# A nanobody against a DUF5655 domain-containing protein from Thermococcus

Target sequence: MNNTNTPKYGASGYRYLRPLAEEIILKKLERVSTARNSISPFFRENYRTKHLEFVIPFKALTSMEKHVLKEAGYPERLVRGDENAGLAKAFVIDVRAVEATSPELAEAILSAYRRM

Starting nanobody, numbered sequentially rather than by an antibody scheme: QVQLVESGGGSVQAGGSLRLSCAASGQILDILAMGWFRQAPGKEREGVAALDFDDGTTYYADSVKGRFTVSLDNAKNTVYLQMNSLKPEDTALYYCAARDTYSSIFLPVGGYEYWGQGTQVTVSA

Structure prediction before any mutation:
Amino acid sequence: MNNTNTPKYGASGYRYLRPLAEEIILKKLERVSTARNSISPFFRENYRTKHLEFVIPFKALTSMEKHVLKEAGYPERLVRGDENAGLAKAFVIDVRAVEATSPELAEAILSAYRRM
Amino acid sequence: QVQLVESGGGSVQAGGSLRLSCAASGQILDILAMGWFRQAPGKEREGVAALDFDDGTTYYADSVKGRFTVSLDNAKNTVYLQMNSLKPEDTALYYCAARDTYSSIFLPVGGYEYWGQGTQVTVSA
Repeated sequence: MNNTNTPKYGASGYRYLRPLAEEIILKKLERVSTARNSISPFFRENYRTKHLEFVIPFKALTSMEKHVLKEAGYPERLVRGDENAGLAKAFVIDVRAVEATSPELAEAILSAYRRM
Repeated sequence: QVQLVESGGGSVQAGGSLRLSCAASGQILDILAMGWFRQAPGKEREGVAALDFDDGTTYYADSVKGRFTVSLDNAKNTVYLQMNSLKPEDTALYYCAARDTYSSIFLPVGGYEYWGQGTQVTVSA
């Protein structure tokens, strides 16, 4: 049964890439910035849902890393880095959606957020 | 599939205020932006105000800046358009629209997939 209040993750992505995608995300948590910008990963609260999101700008990723995240089914979006920035591509990871498929990754994301 | 229902239109005298509401239902978690549009008789539909659901950024047509405010009531899945200091030029059929695709621009009509039926606003001199 689908829960309309929970975003779906990875339904169209290759499941065998998930461990590698999660390793990439864990490495980017080590580089998170308190400032929103187009070159460093950062946290934000989604304006509508109020969910915590981990944002990984494309500029924070190698071509291989982008490919793995995309093929594993992680959503990419246009996001603003700072108040006056234009939109740039990034992967946007909703922590509640991750809880459904990888509780361990969700806890790692939350732990990194709490230490900031 | 998203359904949009506008309400709050009516007649006011110049200088008055109105608040339009747009209630969204259906697959609303997929919505990335919502906007208000208007069409006066004989004119093209134009963007009035829009809201980026990712970060809360708002956009306004120059003709309404400082007078109109768009906002979201997250608990009710409802977007509002507060219209202050209304002018006869604001008379139009007002539409709410939503999209589930990404775009770097927010006021053009062509990016919006879901539309309400419209609510009439009439401002008399």

All structures and outcomes here are computed predictions, and none has been checked by experiment.

## Mutant 1

Q: The starting nanobody has no reliable modelled placement on the target. What does changing its CDR1 residue Ile28 to Val do?

A: Predicted binding is stronger, and this mutant becomes the incumbent. A binding pose emerges, with Val28 grazing target Arg48, though so light a contact hardly explains the gain.

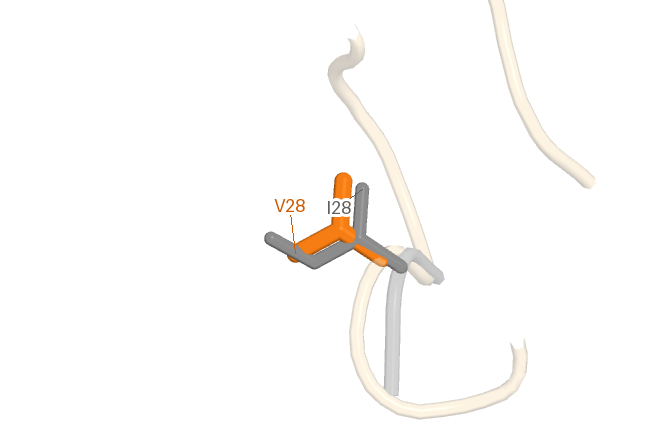
Ile28 to Val, with the old side chain gray, the new one orange and no target residue (blue in other close-ups) near enough to draw. The close-ups each come from a single predicted structure, whose polar contacts are dashed; the text goes by what most predictions agree on, which may be fewer bonds.

## Mutant 2

Q: Binder Asp30, in CDR1, brushes target Asn2. How does Asp30 to Gly fare?

A: The calculation disfavors it, and the pose becomes uncertain. Glycine may leave the loop too flexible.

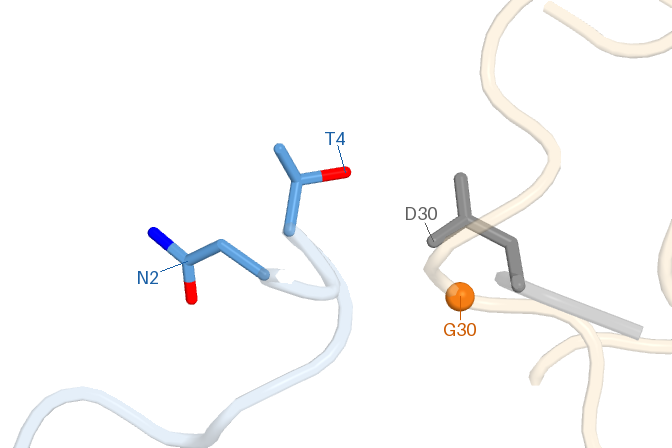
Asp30 to Gly, with target Asn2 and Thr4.

## Mutant 3

Q: In the binder, CDR2's Gly56 grazes target Tyr47, CDR3's Phe106 grazes target Arg80 and Leu87, and CDR3's Tyr114 makes no consistent contact. What follows from Gly56 to Ala, Phe106 to Trp and Tyr114 to Leu together?

A: A much weaker binder is expected, with no dependable placement. Added bulk at 56 or 106 could be responsible, but the mutations cannot be separated.

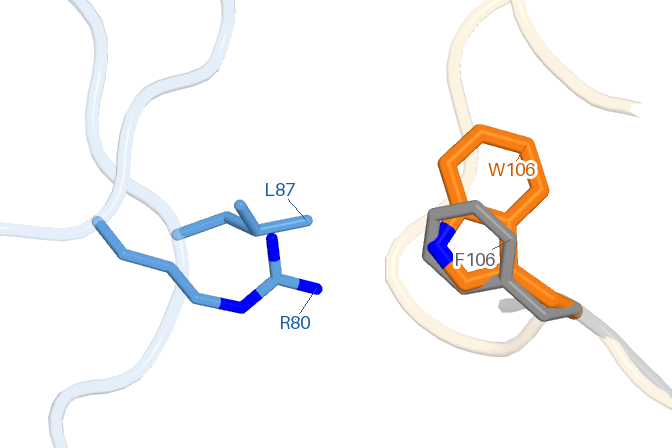
Phe106 to Trp, with target Arg80 and Leu87.

## Mutant 4

Q: Binder Gly56 lies just within reach of target Tyr47. What about Gly56 to Tyr alone?

A: This is strongly disfavored by the calculation, and no clear pose remains. The CDR2 turn may lack room for a ring, or need a backbone shape that glycine adopts easily.

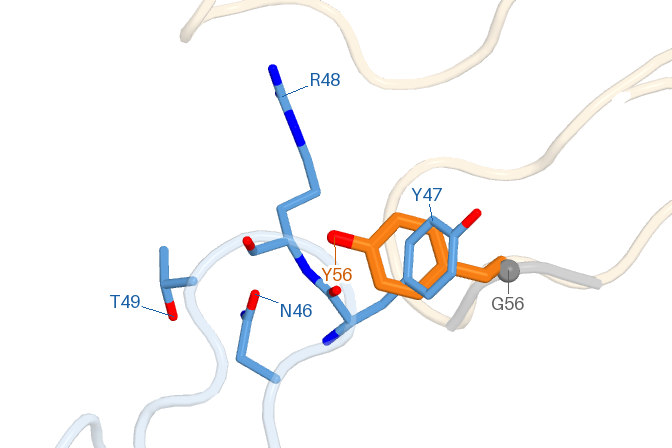
Gly56 to Tyr, with target Asn46, Tyr47, Arg48 and Thr49.

## Mutant 5

Q: Binder Thr57, in CDR2, hydrogen-bonds to target Arg80 and rests against it. What is the effect of Thr57 to Arg?

A: Predicted binding is weaker and the placement unreliable. The mutation removes a hydroxyl partner for Arg80 and probably brings two positive charges together.

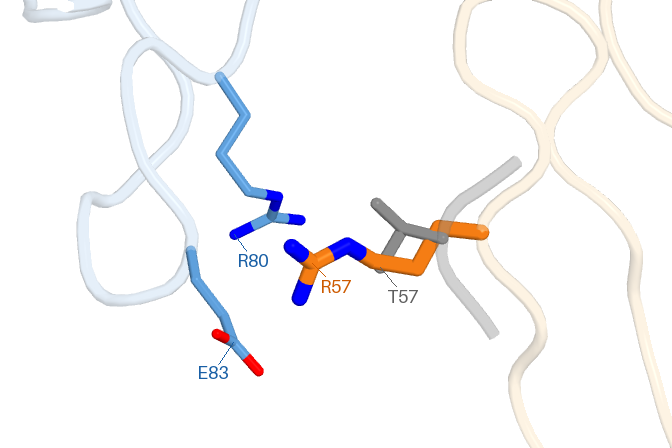
Thr57 to Arg, with target Arg80 and Glu83.

## Mutant 6

Q: Binder Asp54, in CDR2, forms a salt bridge with target Arg44. How does Asp54 to Gln compare?

A: Predicted binding is far weaker, with no settled pose. Glutamine can hydrogen-bond but is neutral, so the lost charge pairing is a likely cause.

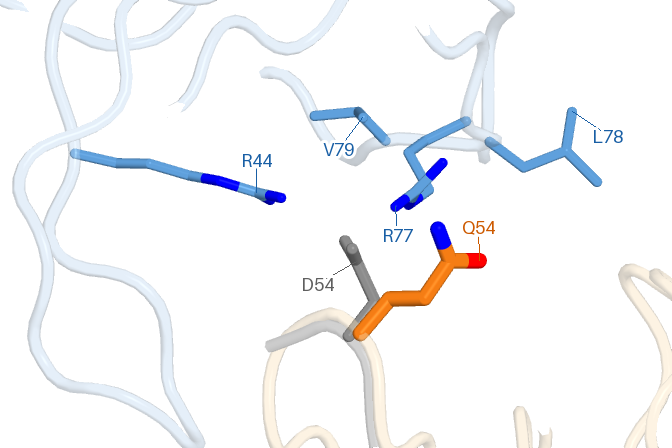
Asp54 to Gln, with target Arg44, Arg77, Leu78 and Val79.

## Mutant 7

Q: Binder Tyr102, in CDR3, lies against target Arg77 and hydrogen-bonds to it. What happens with Tyr102 to Gln?

A: The calculation favors this mutant, making it the incumbent. Gln102 nestles against target Arg77 and Leu78 and hydrogen-bonds to the Leu78 backbone. A slim, flexible amide may reach that backbone more readily than a rigid ring.

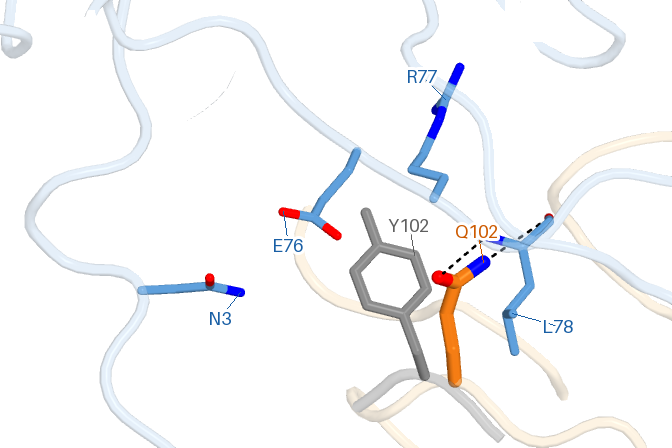
Tyr102 to Gln, with target Glu76, Arg77 and Leu78.

## Mutant 8

Q: Binder Asp54 now pairs with target Arg44 and Arg77, Thr57 hydrogen-bonds to target Arg80, and CDR3's Ser103 skims target Leu78 and Leu87. What comes of Asp54 to Ser, Thr57 to Arg and Ser103 to Asp?

A: The mutant is expected to be a far weaker binder and cannot be placed reliably. Lost charge at 54 and arginine at 57 both echo earlier setbacks, while the part played by Asp103 is unknown.

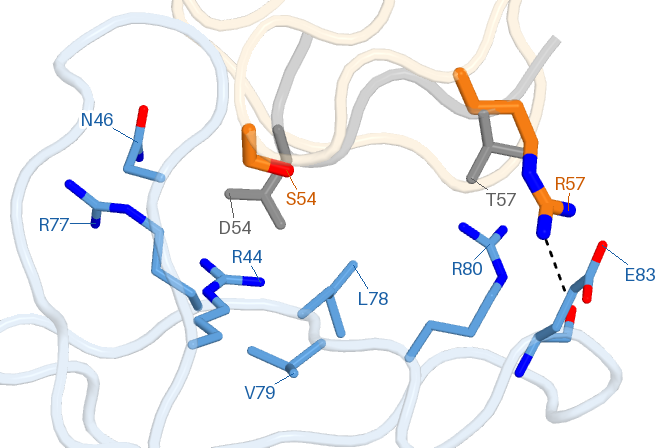
Asp54 to Ser and Thr57 to Arg, with target residues including Arg44, Arg77 and Arg80.

## Mutant 9

Q: Binder Leu29, in CDR1, makes glancing contact with target Arg48. What does Leu29 to Asp do?

A: Predicted binding is essentially unchanged, so the incumbent stays. Asp29 rests on target Thr4 and forms a backbone hydrogen bond to Arg48. Binder Phe53 and Asp54 gain backbone bonds to target Arg48 and Tyr47, and binder Phe106 settles on target Leu87. Why these additions bring no advantage is unclear.

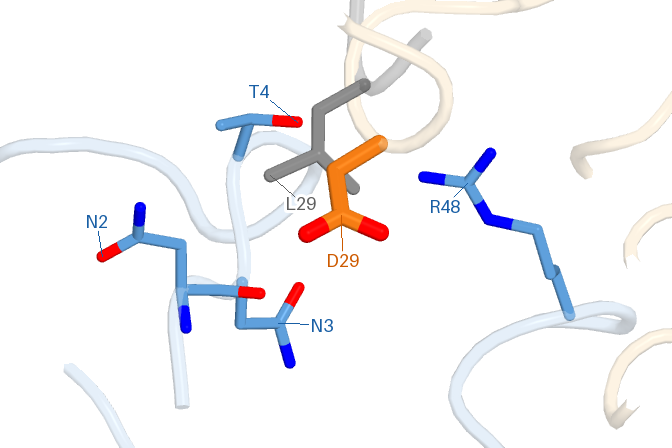
Leu29 to Asp, with target Asn2, Asn3, Thr4 and Arg48.

## Mutant 10

Q: In the binder's CDR2, Phe53 leans on target Arg48, Asp55 forms a salt bridge with target Arg80, and Thr57 hydrogen-bonds to that same arginine. How do Phe53 to Gln, Asp55 to Leu and Thr57 to Pro fare together?

A: The calculation heavily disfavors them and finds no convincing pose. Arg80 loses polar partners, Arg48 loses an aromatic neighbor, and proline may distort the loop; any of these could contribute.

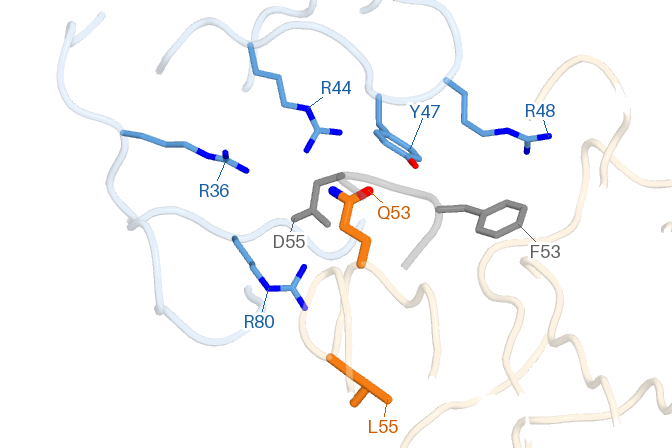
Phe53 to Gln and Asp55 to Leu, with target residues including Arg48 and Arg80.

## Mutant 11

Q: Binder Asp54 pairs with target Arg44 and Arg77, Asp55 pairs with target Arg80, and CDR3's Asp100 has no lasting target contact. What results from Asp54 to Glu, Asp55 to Trp and Asp100 to Met?

A: A weaker binder is expected. Glu54 keeps the salt bridges but nears the like-charged target Glu53. Trp55 spreads over target Phe42, Arg44 and Arg80 through Asp82, bonding to the Arg80 backbone, while Met100 stays out of the interface. Binder Thr57 loses its hold on Arg80, and binder Gln102 stops resting on Arg77. The added surface apparently fails to offset these losses and the missing Asp55 charge, though no mutation is isolated.

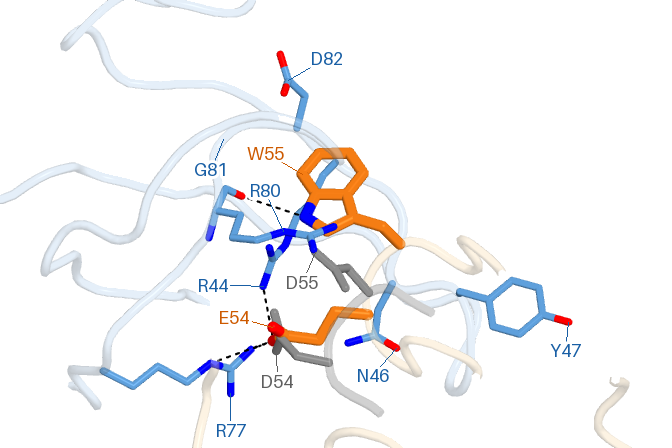
Asp54 to Glu and Asp55 to Trp, with target residues including Arg44, Arg77 and Arg80.

## Mutant 12

Q: Binder Leu29 grazes target Arg48, CDR1's Ile31 makes a backbone hydrogen bond to it, and CDR3's Ser104 sits against target Leu87. What about Leu29 to Asp, Ile31 to Leu and Ser104 to Lys?

A: Predicted binding is stronger, and all three mutations enter the incumbent. Asp29 meets target Thr4, Leu31 keeps the backbone bond, and Lys104 lies across target Leu78 and Leu87, plausibly using its long hydrocarbon stem. Binder Phe53 and Asp54 gain backbone bonds to target Arg48 and Tyr47, and Asp54 presses against target Arg44. Asp29 alone was neutral, so at least one of the other mutations seems necessary.

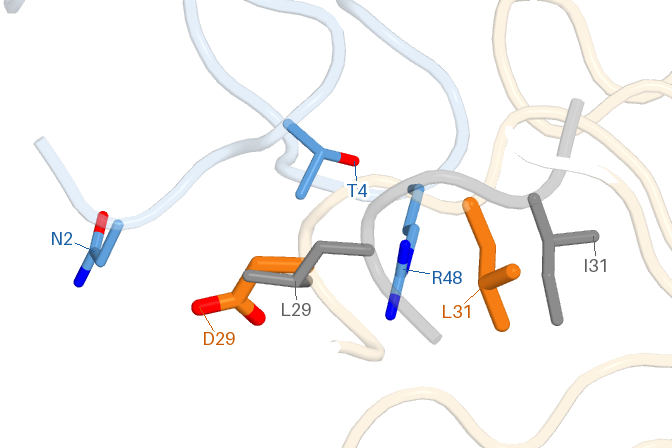
Leu29 to Asp and Ile31 to Leu, with target Asn2, Thr4 and Arg48.

## Mutant 13

Q: Binder Val28 now hydrogen-bonds through its backbone to target Arg48. How does Val28 to Met compare?

A: It is disfavored by the calculation. The backbone bond survives, but the binder's framework residue Asn74 loses a hydrogen bond to Arg48. Since valine also beat isoleucine, a compact side chain may fit best here.

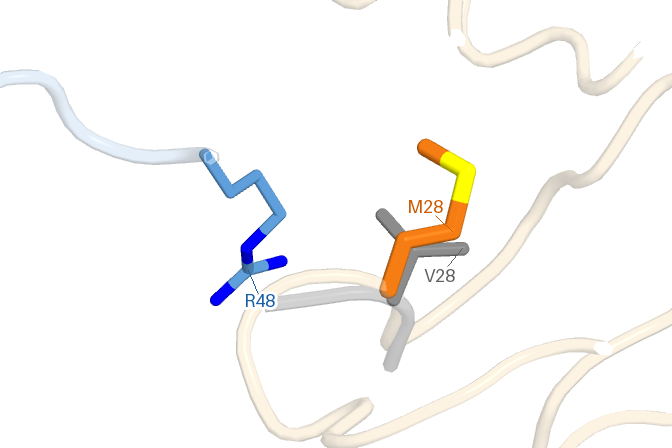
Val28 to Met, with target Arg48.

## Mutant 14

Q: Binder Asp29 rests on target Thr4. What happens on reverting Asp29 to Leu?

A: Predicted binding is much weaker. Leu29 contacts target Asn5 instead, and binder Asp54 no longer presses against target Arg44. The same exchange made little difference in mutant 9, so the value of Asp29 appears to depend on Leu31, Lys104 or both.

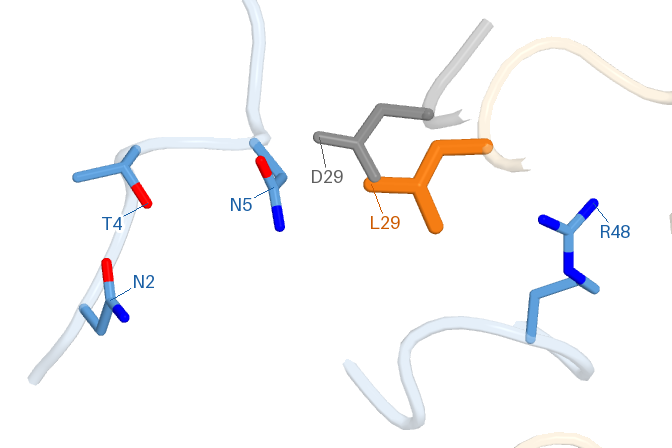
Asp29 to Leu, with target Asn2, Thr4, Asn5 and Arg48.

## Mutant 15

Q: Binder Asp55 forms a salt bridge with target Arg80. What does Asp55 to Glu do?

A: This mutant is expected to be a weaker binder. Glu55 pairs with target Arg36 and Arg44 instead. Binder Asp52 and Thr57 lose their salt bridge and hydrogen bond to Arg80, and Asp54 loses its snug fit against Arg44. The longer side chain seems to carry the same charge to a less useful spot.

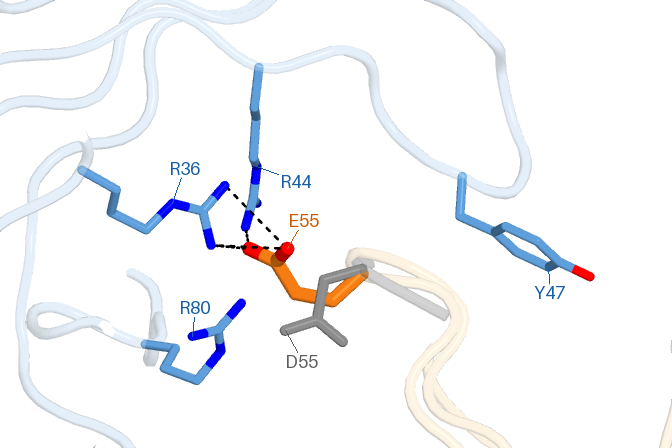
Asp55 to Glu, with target Arg36, Arg44, Tyr47 and Arg80.

## Mutant 16

Q: Binder Gly56 still lightly contacts target Tyr47. How does Gly56 to Phe fare?

A: The calculation strongly disfavors it, leaving no trustworthy pose. Tyrosine and the alanine-containing mutant fared similarly, suggesting that this turn tolerates side chains poorly.

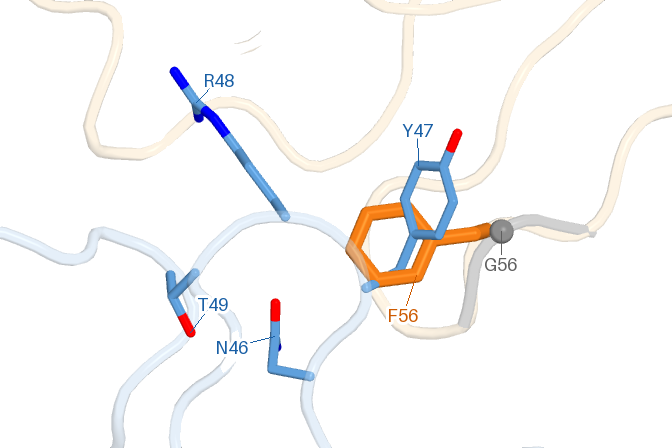
Gly56 to Phe, with target Asn46, Tyr47, Arg48 and Thr49.

## What the target wants from a binder

The best design is mutant 12, carrying Ile28 to Val, Leu29 to Asp, Ile31 to Leu, Tyr102 to Gln and Ser104 to Lys. Its predicted binding is much stronger than the starting nanobody's, although confidence in the modelled interface is only moderate.

Final sequence: QVQLVESGGGSVQAGGSLRLSCAASGQVDDLLAMGWFRQAPGKEREGVAALDFDDGTTYYADSVKGRFTVSLDNAKNTVYLQMNSLKPEDTALYYCAARDTQSKIFLPVGGYEYWGQGTQVTVSA

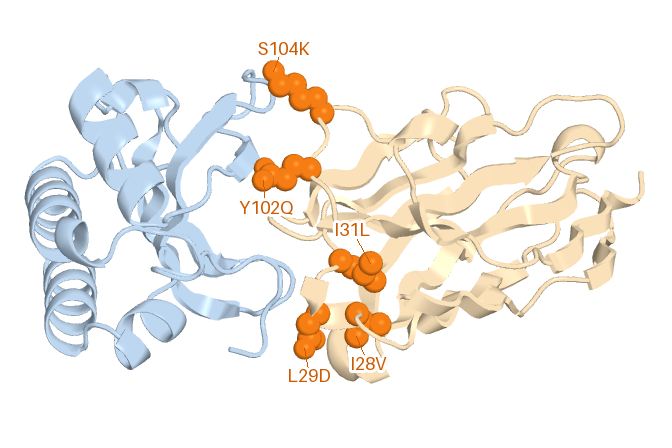
The final complex, with the target pale blue, the binder pale orange and the changed side chains as orange spheres.

The predictions favor short acidic and polar side chains in CDR2, facing an arginine-rich surface. Binder Asp54 pairs with target Arg44 and Arg77, while binder Asp52, Asp55, Thr57 and Tyr59 engage target Arg80. Glycine is preferred at binder position 56.

Target Arg48 is another anchor, held by the backbones of binder Val28, Leu31 and Phe53 and by framework Asn74 and Asn77. Around it, the calculation favors compact Val28 and aspartates at 29 and 30, which rest on target Thr4. In CDR3, it favors Gln102, whose amide can reach the backbone of target Glu76 and Leu78, with Lys104 and Phe106 covering the neighboring target leucines.

The predictions argue against neutralizing or lengthening the aspartates at binder positions 54 and 55, adding bulk at 28 or 56, and placing glycine at 30 or arginine at 57. New contacts that cost the network around target Arg80 are also disfavored.